# A nanobody against ribosomal protein bS16

The starting design is a nanobody (VHH) that lies across a helix and the C-terminal end of its target, small ribosomal subunit protein bS16 from the Microgenomates group. All structures and binding effects described here are computed, not measured.

Target sequence: MLKIRLSRTGKKHAPHYRIVVTETRSKRDGKIVAQIGHWHPKEKQLVADHNVYLSWITQGAAPSPTVRKLFTSEN

Starting binder: EVQLVESGGGLVQPGRSLTLSCAASGFTISDKAMGWYRQAPGKQRELVAAISSGGTGYADSVKGRFTISRDNAKNSIYLQMNSLRPEDTALYYCAASVSSYSPLYWGQGTQVTVSS

Co-folded model of the target and the binder:
Amino acid sequence: MLKIRLSRTGKKHAPHYRIVVTETRSKRDGKIVAQIGHWHPKEKQLVADHNVYLSWITQGAAPSPTVRKLFTSEN
Amino acid sequence: EVQLVESGGGLVQPGRSLTLSCAASGFTISDKAMGWYRQAPGKQRELVAAISSGGTGYADSVKGRFTISRDNAKNSIYLQMNSLRPEDTALYYCAASVSSYSPLYWGQGTQVTVSS
Repeated sequence: MLKIRLSRTGKKHAPHYRIVVTETRSKRDGKIVAQIGHWHPKEKQLVADHNVYLSWITQGAAPSPTVRKLFTSEN
Repeated sequence: EVQLVESGGGLVQPGRSLTLSCAASGFTISDKAMGWYRQAPGKQRELVAAISSGGTGYADSVKGRFTISRDNAKNSIYLQMNSLRPEDTALYYCAASVSSYSPLYWGQGTQVTVSS
């Protein structure tokens, strides 16, 4: 099952997230198969390509609720 | 100028069908990811269906009932909505990702109301 989720990579007081596509065959976190961008919550900055995001969805990837919100809130 | 124009919304009875159309201008849709979104009053806008060169994807709530399609010659995408339910009532928007790292472009929306 393909999922799109945030993966925390920043420091304790300055979190930074990668937006990753993972494949899992169990409840364990799966192998990262792609990185499609990053999210900086302090700066409210999304750095990602909507075309890439939608393309992974059309390949069956399920975005988490948080990821879904990030990609639908800005125009 | 990029422009997306939706049409085909209306009032229909539960169980019936509607087809929405979205005509694009100012860019060629053939290699772009596009989608249909909907927003019911008081709710967040949600992705309903997406289409790209790699295929199509659907929200769980509409799988098996809705079909997204693309006609490159008419530079348009469509949403076939079958077996409509009252909870499908919403303002439906067409959206496109035209350039890398830019926000989605949105149409004005077309209202779909499903009521007895």

Numbering is sequential along each chain, not by an antibody scheme. In the binder's CDR1, A33 rests against target N51 and L54, and its backbone hydrogen-bonds to N51. In CDR2, S52 meets target S55 and hydrogen-bonds to target T58. Framework L47 covers target L54 and I57, while framework Y37 lies against target T72.

In CDR3, S97 touches target H50 and N51 and bonds to the latter's backbone. Binder S100 hydrogen-bonds to target D49, Y101 covers target V47 and A48, P103 meets target N75, and L104 leans on target H50.

Each trial makes one or more swaps in the current lead, the best binder so far.

## CDR2 beside target T58

Problem: Might the S52E variant be expected to bind the target more poorly?

Solution: Yes, poorer binding is expected. The binder's small serine fits against target S55 and T58 and hydrogen-bonds to T58. With glutamate, the binder cannot be placed reliably. A longer, charged side chain may not fit this close approach.

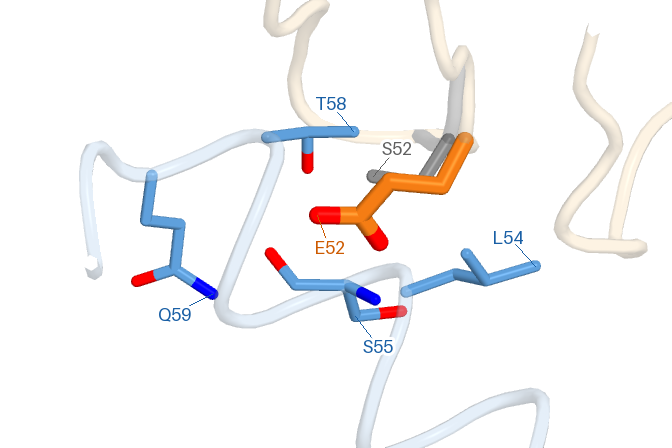
S52E overlaid on the earlier pose, with the old side chain gray, the new one orange and target L54, S55, T58 and Q59 blue. These views use one predicted model apiece and draw its polar contacts as dashes; the discussion ignores those that don't recur across predictions.

Problem: Is I51P predicted to favour binding or disfavour it?

Solution: It disfavours it. Binder I51 only grazes target T58, yet the variant's position on the target becomes uncertain. Proline restricts the backbone and lacks an amide hydrogen, so it may distort the strand leading into CDR2.

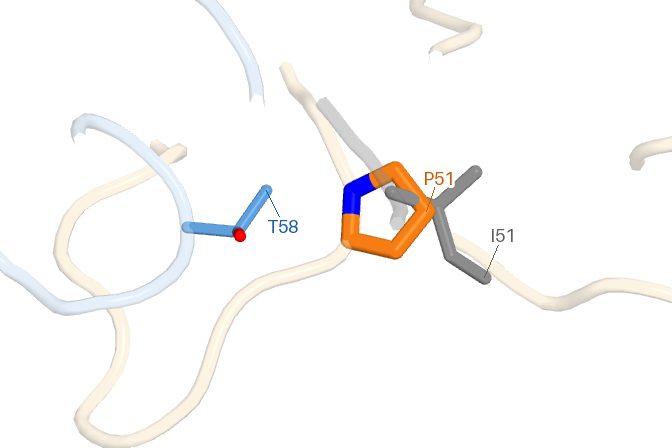
I51P overlaid on the earlier pose, beside target T58.

Problem: Does I51R weaken or strengthen modelled binding?

Solution: It weakens it, and the starting design remains the current lead. Again no dependable arrangement emerges. Since isoleucine hardly reaches the target, both swaps here suggest that it supports the binder's own fold.

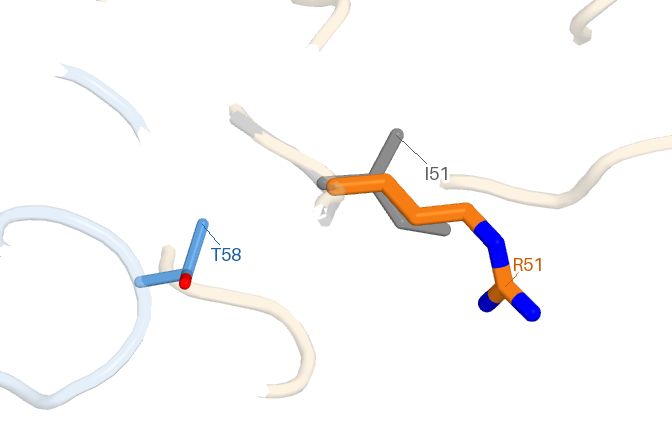
I51R beside target T58.

## CDR3 and the CDR2 turn along the helix

Problem: Would L104F be expected to hurt the binder's grip?

Solution: No, it should improve it, and the swap is carried forward. Leucine touches only target H50, whereas phenylalanine spans target H50 and L54 and makes a backbone hydrogen bond to target N75. The larger ring plausibly fills this patch better. Elsewhere, binder Q44 reaches target K69, while binder S97 lets go of target N51.

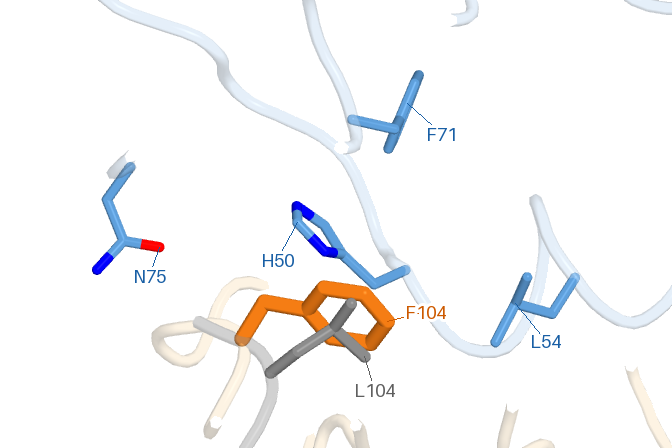
L104F among target H50, L54, F71 and N75.

Problem: Does G54D raise predicted binding?

Solution: It does, and G54D joins the current lead. Glycine merely brushes target T58, while aspartate rests against target Q59, a polar partner at the helix's end. Hydrogen bonds also appear between binder Y37 and the target F71 backbone, and between the binder S102 backbone and target H50. Part of the gain may therefore come from the whole binder settling differently.

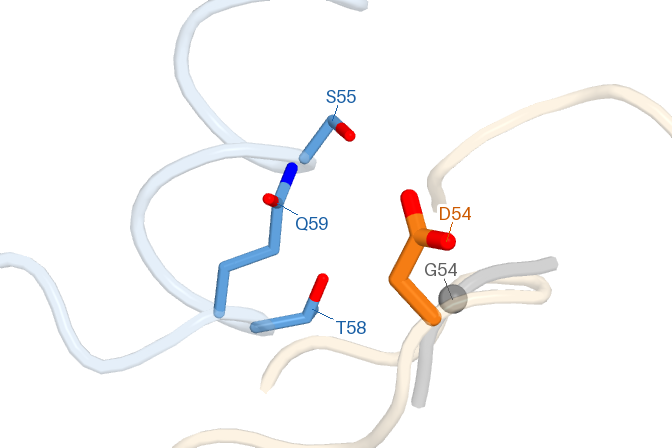
G54D near target S55, T58 and Q59.

Problem: Is the Y101R variant modelled as a stronger binder than the current lead, or a weaker one?

Solution: A far weaker one. Tyrosine covers target V47 and A48, but arginine finds no lasting partner, perhaps because its charge suits that nonpolar patch poorly. Binder S100 settles against target D49, but the newly gained hydrogen bonds of binder Y37 and S102 disappear.

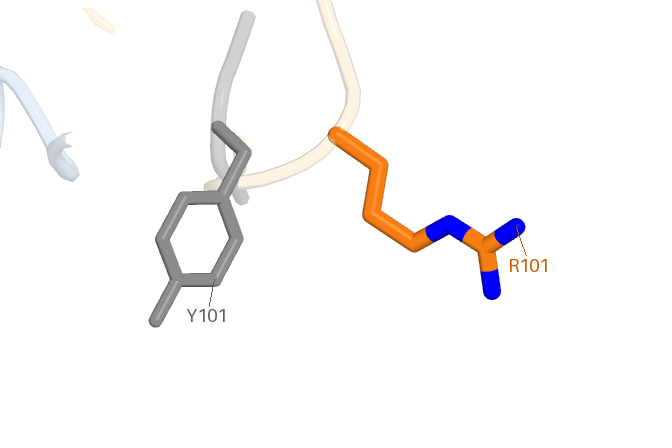
Y101R, with the earlier binder overlaid on the new pose and no target residue near enough to draw.

Problem: Might S97A+Y101N+P103S be expected to bind more poorly?

Solution: No, it should bind better, and all three swaps are carried forward. Alanine keeps serine's contacts with target H50 and N51. Asparagine gives up tyrosine's hold on target V47 and A48 and only skims A48 and D49. Serine at 103 sits against target H50, which proline by now scarcely reaches. Binder Q44 gains a hydrogen bond to target T72, while binder A33 loses its packing against target N51. No single swap can be given the credit.

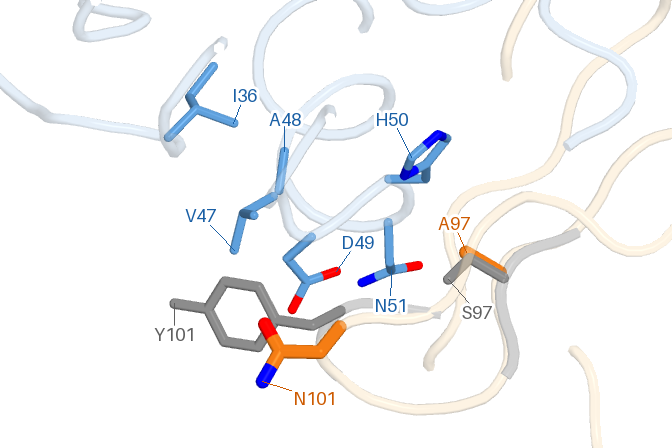
S97A+Y101N with target I36, V47, A48, D49, H50 and N51.

Problem: Does G57A+S100R+S102R favour or disfavour computed binding?

Solution: Neither, it seems, so the current lead stays. Alanine makes firmer contact with target I57 than glycine does, but binder Y37 loses its bond to target F71. The arginines add nothing visible: position 100 still only brushes target D49, and position 102 bonds to target H50 through its backbone, as serine does.

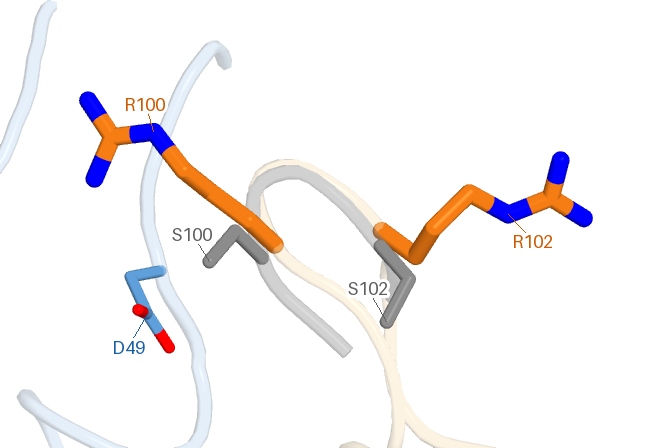
S100R+S102R with target D49.

## The helix face and the neighbouring strand

Problem: Is S52T+T56G+A97S predicted to weaken or strengthen binding?

Solution: It weakens it greatly. In the current lead, S52 bonds to target T58, T56 lightly touches target I57 and T58, and A97 sits against target H50 and N51. The variant has no trustworthy placement, so its contacts cannot show which swap does the damage.

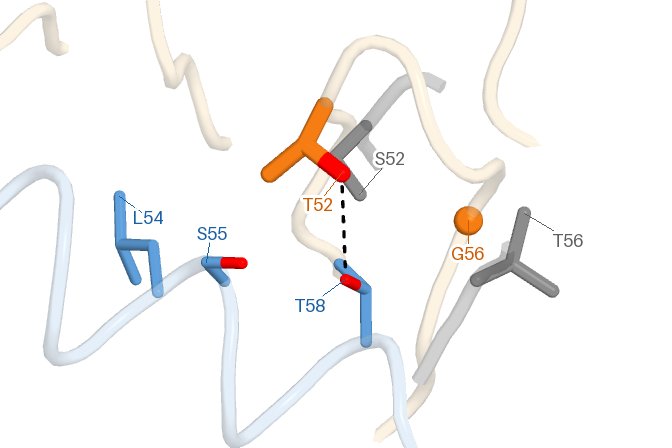
S52T+T56G near target L54, S55 and T58.

Problem: Would D54V+N101Y+S103P hurt the binder's modelled grip?

Solution: No, binding should hold steady, and the current lead is kept. Valine meets target Q59 as aspartate does, hinting that this contact needs no charge. Tyrosine regains target V47 and A48, and proline trades serine's contact with target H50 for one with N75. Binder A33 shifts its packing from target S55 to N51. These gains and losses may cancel.

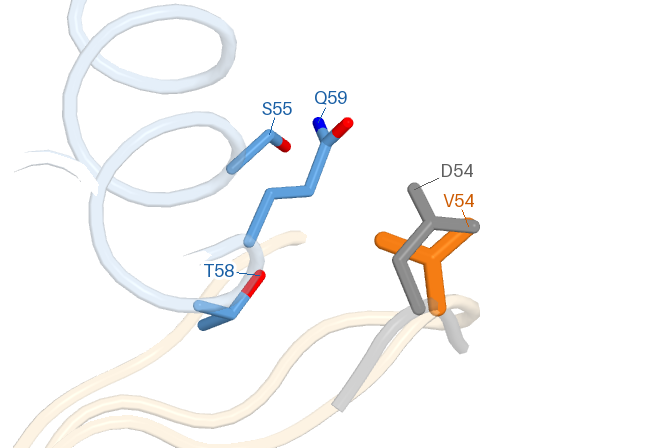
D54V near target S55, T58 and Q59.

Problem: Does S52T alone raise predicted binding?

Solution: It doesn't; it lowers it. Threonine keeps the hydrogen bond to target T58 and adds contact with target L54 and S55, while binder D54 gains a bond to S55. Across the interface, however, binder Y37 and Q44 lose their bonds to target F71 and T72. The extra methyl group may nudge the binder out of position. Together with S52E, this suggests little room for anything larger than serine.

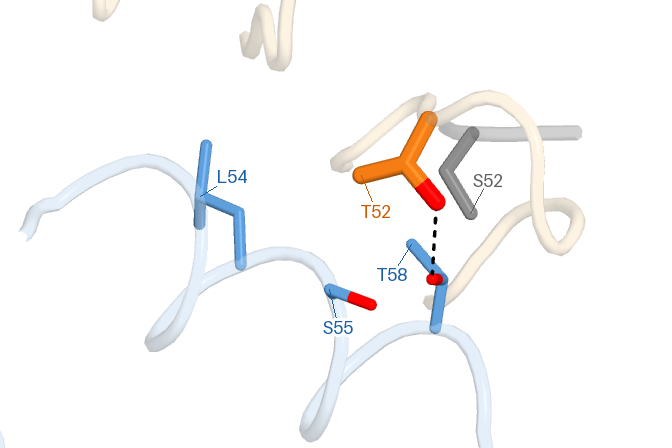
S52T against target L54, S55 and T58.

Problem: Is the N101M variant expected to be a stronger binder than the current lead, or a weaker one?

Solution: Neither; it should bind equivalently, and asparagine stays. Methionine lies along target V47, A48 and D49, a stretch that asparagine hardly reaches. Binder W106 gains a hydrogen bond to the target S73 backbone, while binder Y37 leaves target T72. Covering this strand more fully seems to bring no net reward.

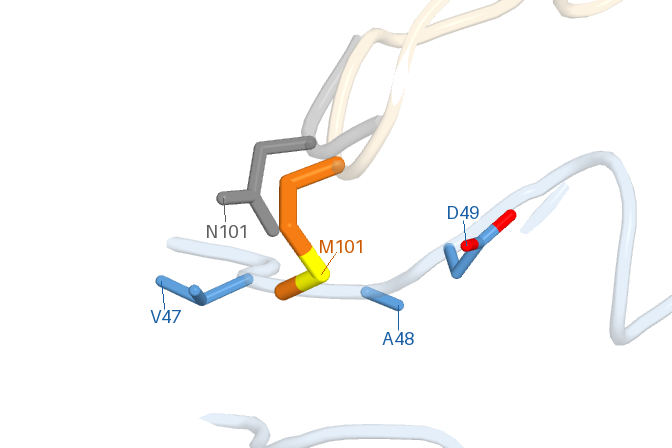
N101M beside target V47, A48 and D49.

Problem: Might V98I be expected to bind more poorly?

Solution: No, binding should be similar, and the swap is not kept. Neither valine nor isoleucine holds a lasting contact with the target, which probably explains why the added carbon matters little. A hydrogen bond appears between binder D54 and target S55 without evident benefit.

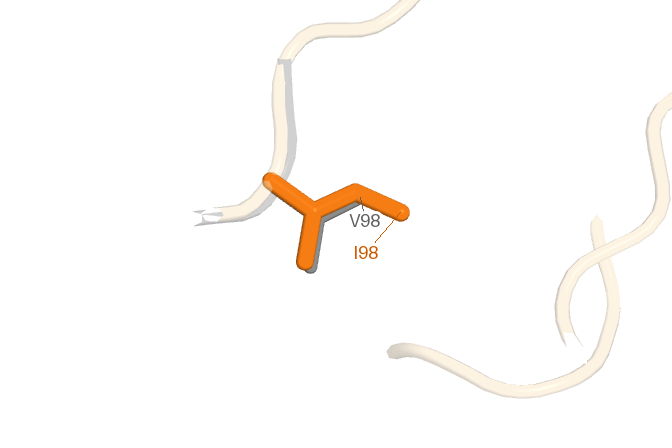
V98I, with no target residue near enough to draw.

## The two ends of the helix, target H50 and Q59

Problem: Is G55S predicted to favour binding or disfavour it?

Solution: It strongly disfavours it. Serine presses against target T58, which glycine only grazes, and binder A33 shifts its packing from target S55 to N51. Binder Y37 loses its bond to target F71, and binder Q44 its packing against target K69. Glycine may allow a turn shape or a close approach that even a small side chain upsets.

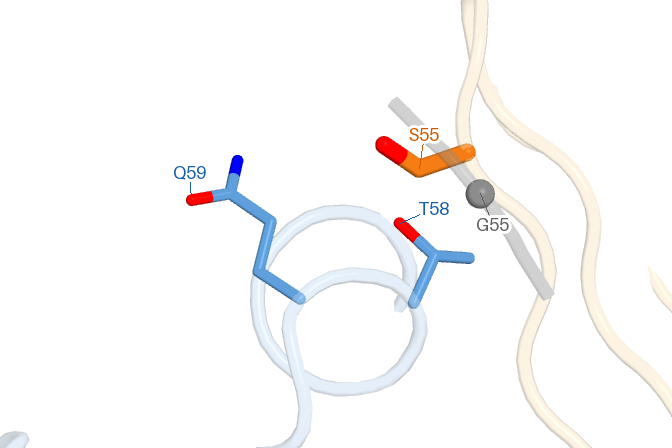
G55S beside target T58 and Q59.

Problem: Does A97S+S100E+S103R weaken or strengthen computed binding?

Solution: It weakens it. Serine at 97 keeps alanine's contacts with target H50 and N51. Glutamate at 100 loses the faint touch on target D49, possibly through repulsion between like charges, and arginine at 103 gives up target H50. The hydrogen bonds from binder S102 to target H50 and from binder Y37 to target F71 also go. The swaps' separate effects remain unresolved.

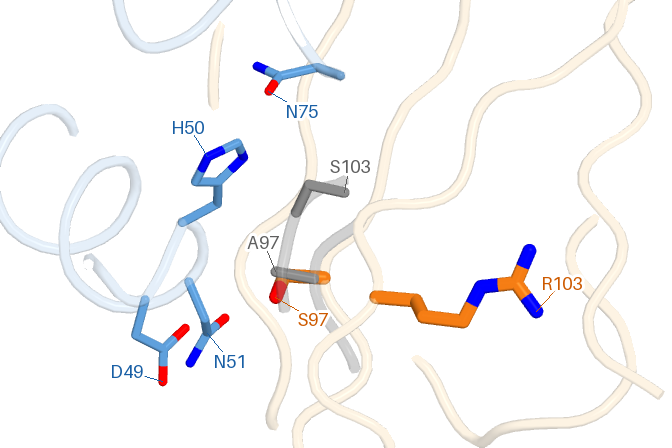
A97S+S103R with target D49, H50, N51 and N75.

Problem: Would G55S+A97S+N101Y hurt the binder's grip?

Solution: Yes, much weaker binding is predicted. Each new residue adds a contact: S55 against target T58, S97 through a backbone hydrogen bond to target N51, and Y101 over target V47 and A48. Yet binder D54 leaves target Q59, and binder Y37 loses its bond to target F71. G55S is the likeliest cause, since it is very costly on its own.

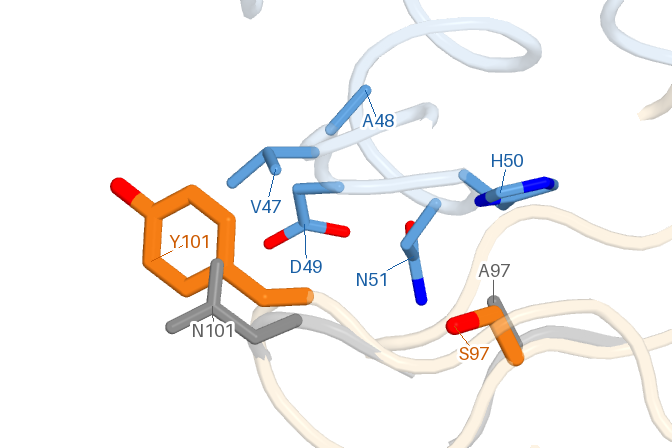
A97S+N101Y with target V47, A48, D49, H50 and N51.

Problem: Does D54S raise modelled binding?

Solution: It doesn't; predicted binding is flat, and aspartate stays. Serine rests against target Q59 just as aspartate does, and the other contacts hold. The earlier gain over glycine therefore seems to come from having a side chain here more than from its negative charge.

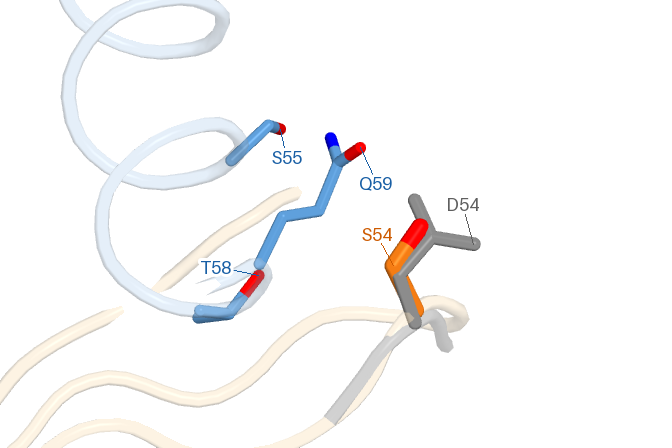
D54S near target S55, T58 and Q59.

Problem: Is D54R+S103P+F104L predicted to be a stronger binder than the current lead, or a weaker one?

Solution: A far weaker one. Arginine keeps the contact with target Q59 and adds a hydrogen bond to it. However, proline scarcely reaches target H50, and leucine keeps H50 but loses target L54. Binder Y37 and Q44 lose their bonds to target F71 and T72. Removing the phenylalanine probably contributes, given its benefit alone, though the other swaps may share the cost.

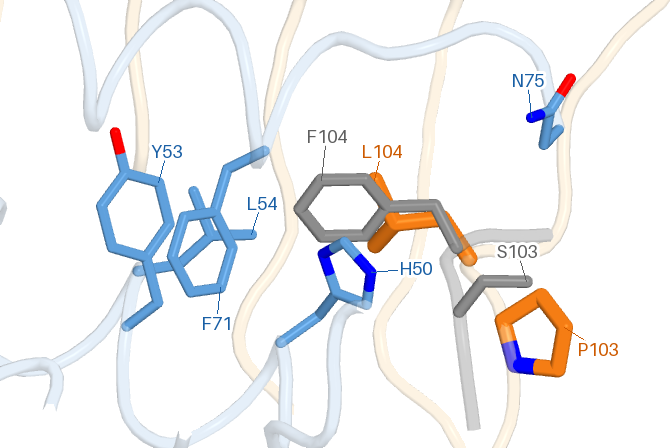
S103P+F104L among target H50, Y53, L54, F71 and N75.

## The whole interface

The best design carries G54D+S97A+Y101N+P103S+L104F. It is predicted to bind far better than the starting design, with moderate confidence in the modelled interface.

Final binder: EVQLVESGGGLVQPGRSLTLSCAASGFTISDKAMGWYRQAPGKQRELVAAISSDGTGYADSVKGRFTISRDNAKNSIYLQMNSLRPEDTALYYCAAAVSSNSSFYWGQGTQVTVSS

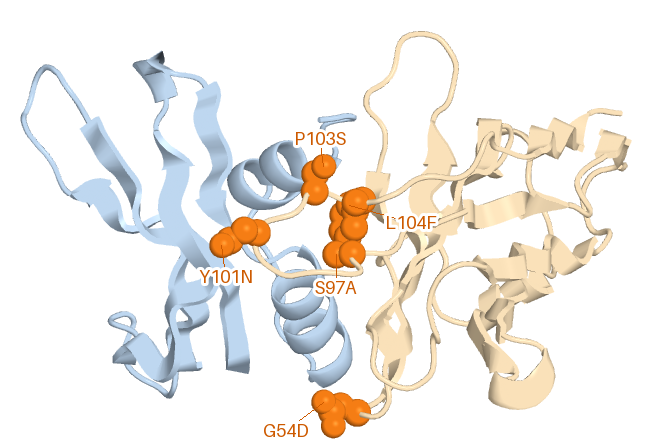
The final complex, with the target pale blue, the binder pale orange and the side chains that differ from the start as orange spheres.

The predictions favour a binder that fits closely along the target helix from H50 to Q59. At one end, an aromatic ring at binder position 104 spans target H50 and L54. Small residues accompany it: binder A97 and S103, adopted together with N101, both touch target H50, and the backbone at 102 bonds to it. At the other end, the predictions favour serine at binder position 52 for its bond to target T58, glycine at 55, isoleucine at 51, and a modest side chain at 54, such as aspartate or serine, against target Q59.

Binder A33 and L47 also hold this helix. Framework Y37 and Q44 engage target K69, F71 and T72, and framework R45 forms a salt bridge with target E74. Binder position 101 is more forgiving, accepting asparagine, methionine or, alongside other swaps, tyrosine.

The predictions argue against extra bulk at binder positions 52 and 55, proline or arginine at 51, and arginine at 101. They also caution against judging a swap by its local contacts alone, since several variants touch the helix more closely, lose framework contacts elsewhere and are expected to bind more weakly.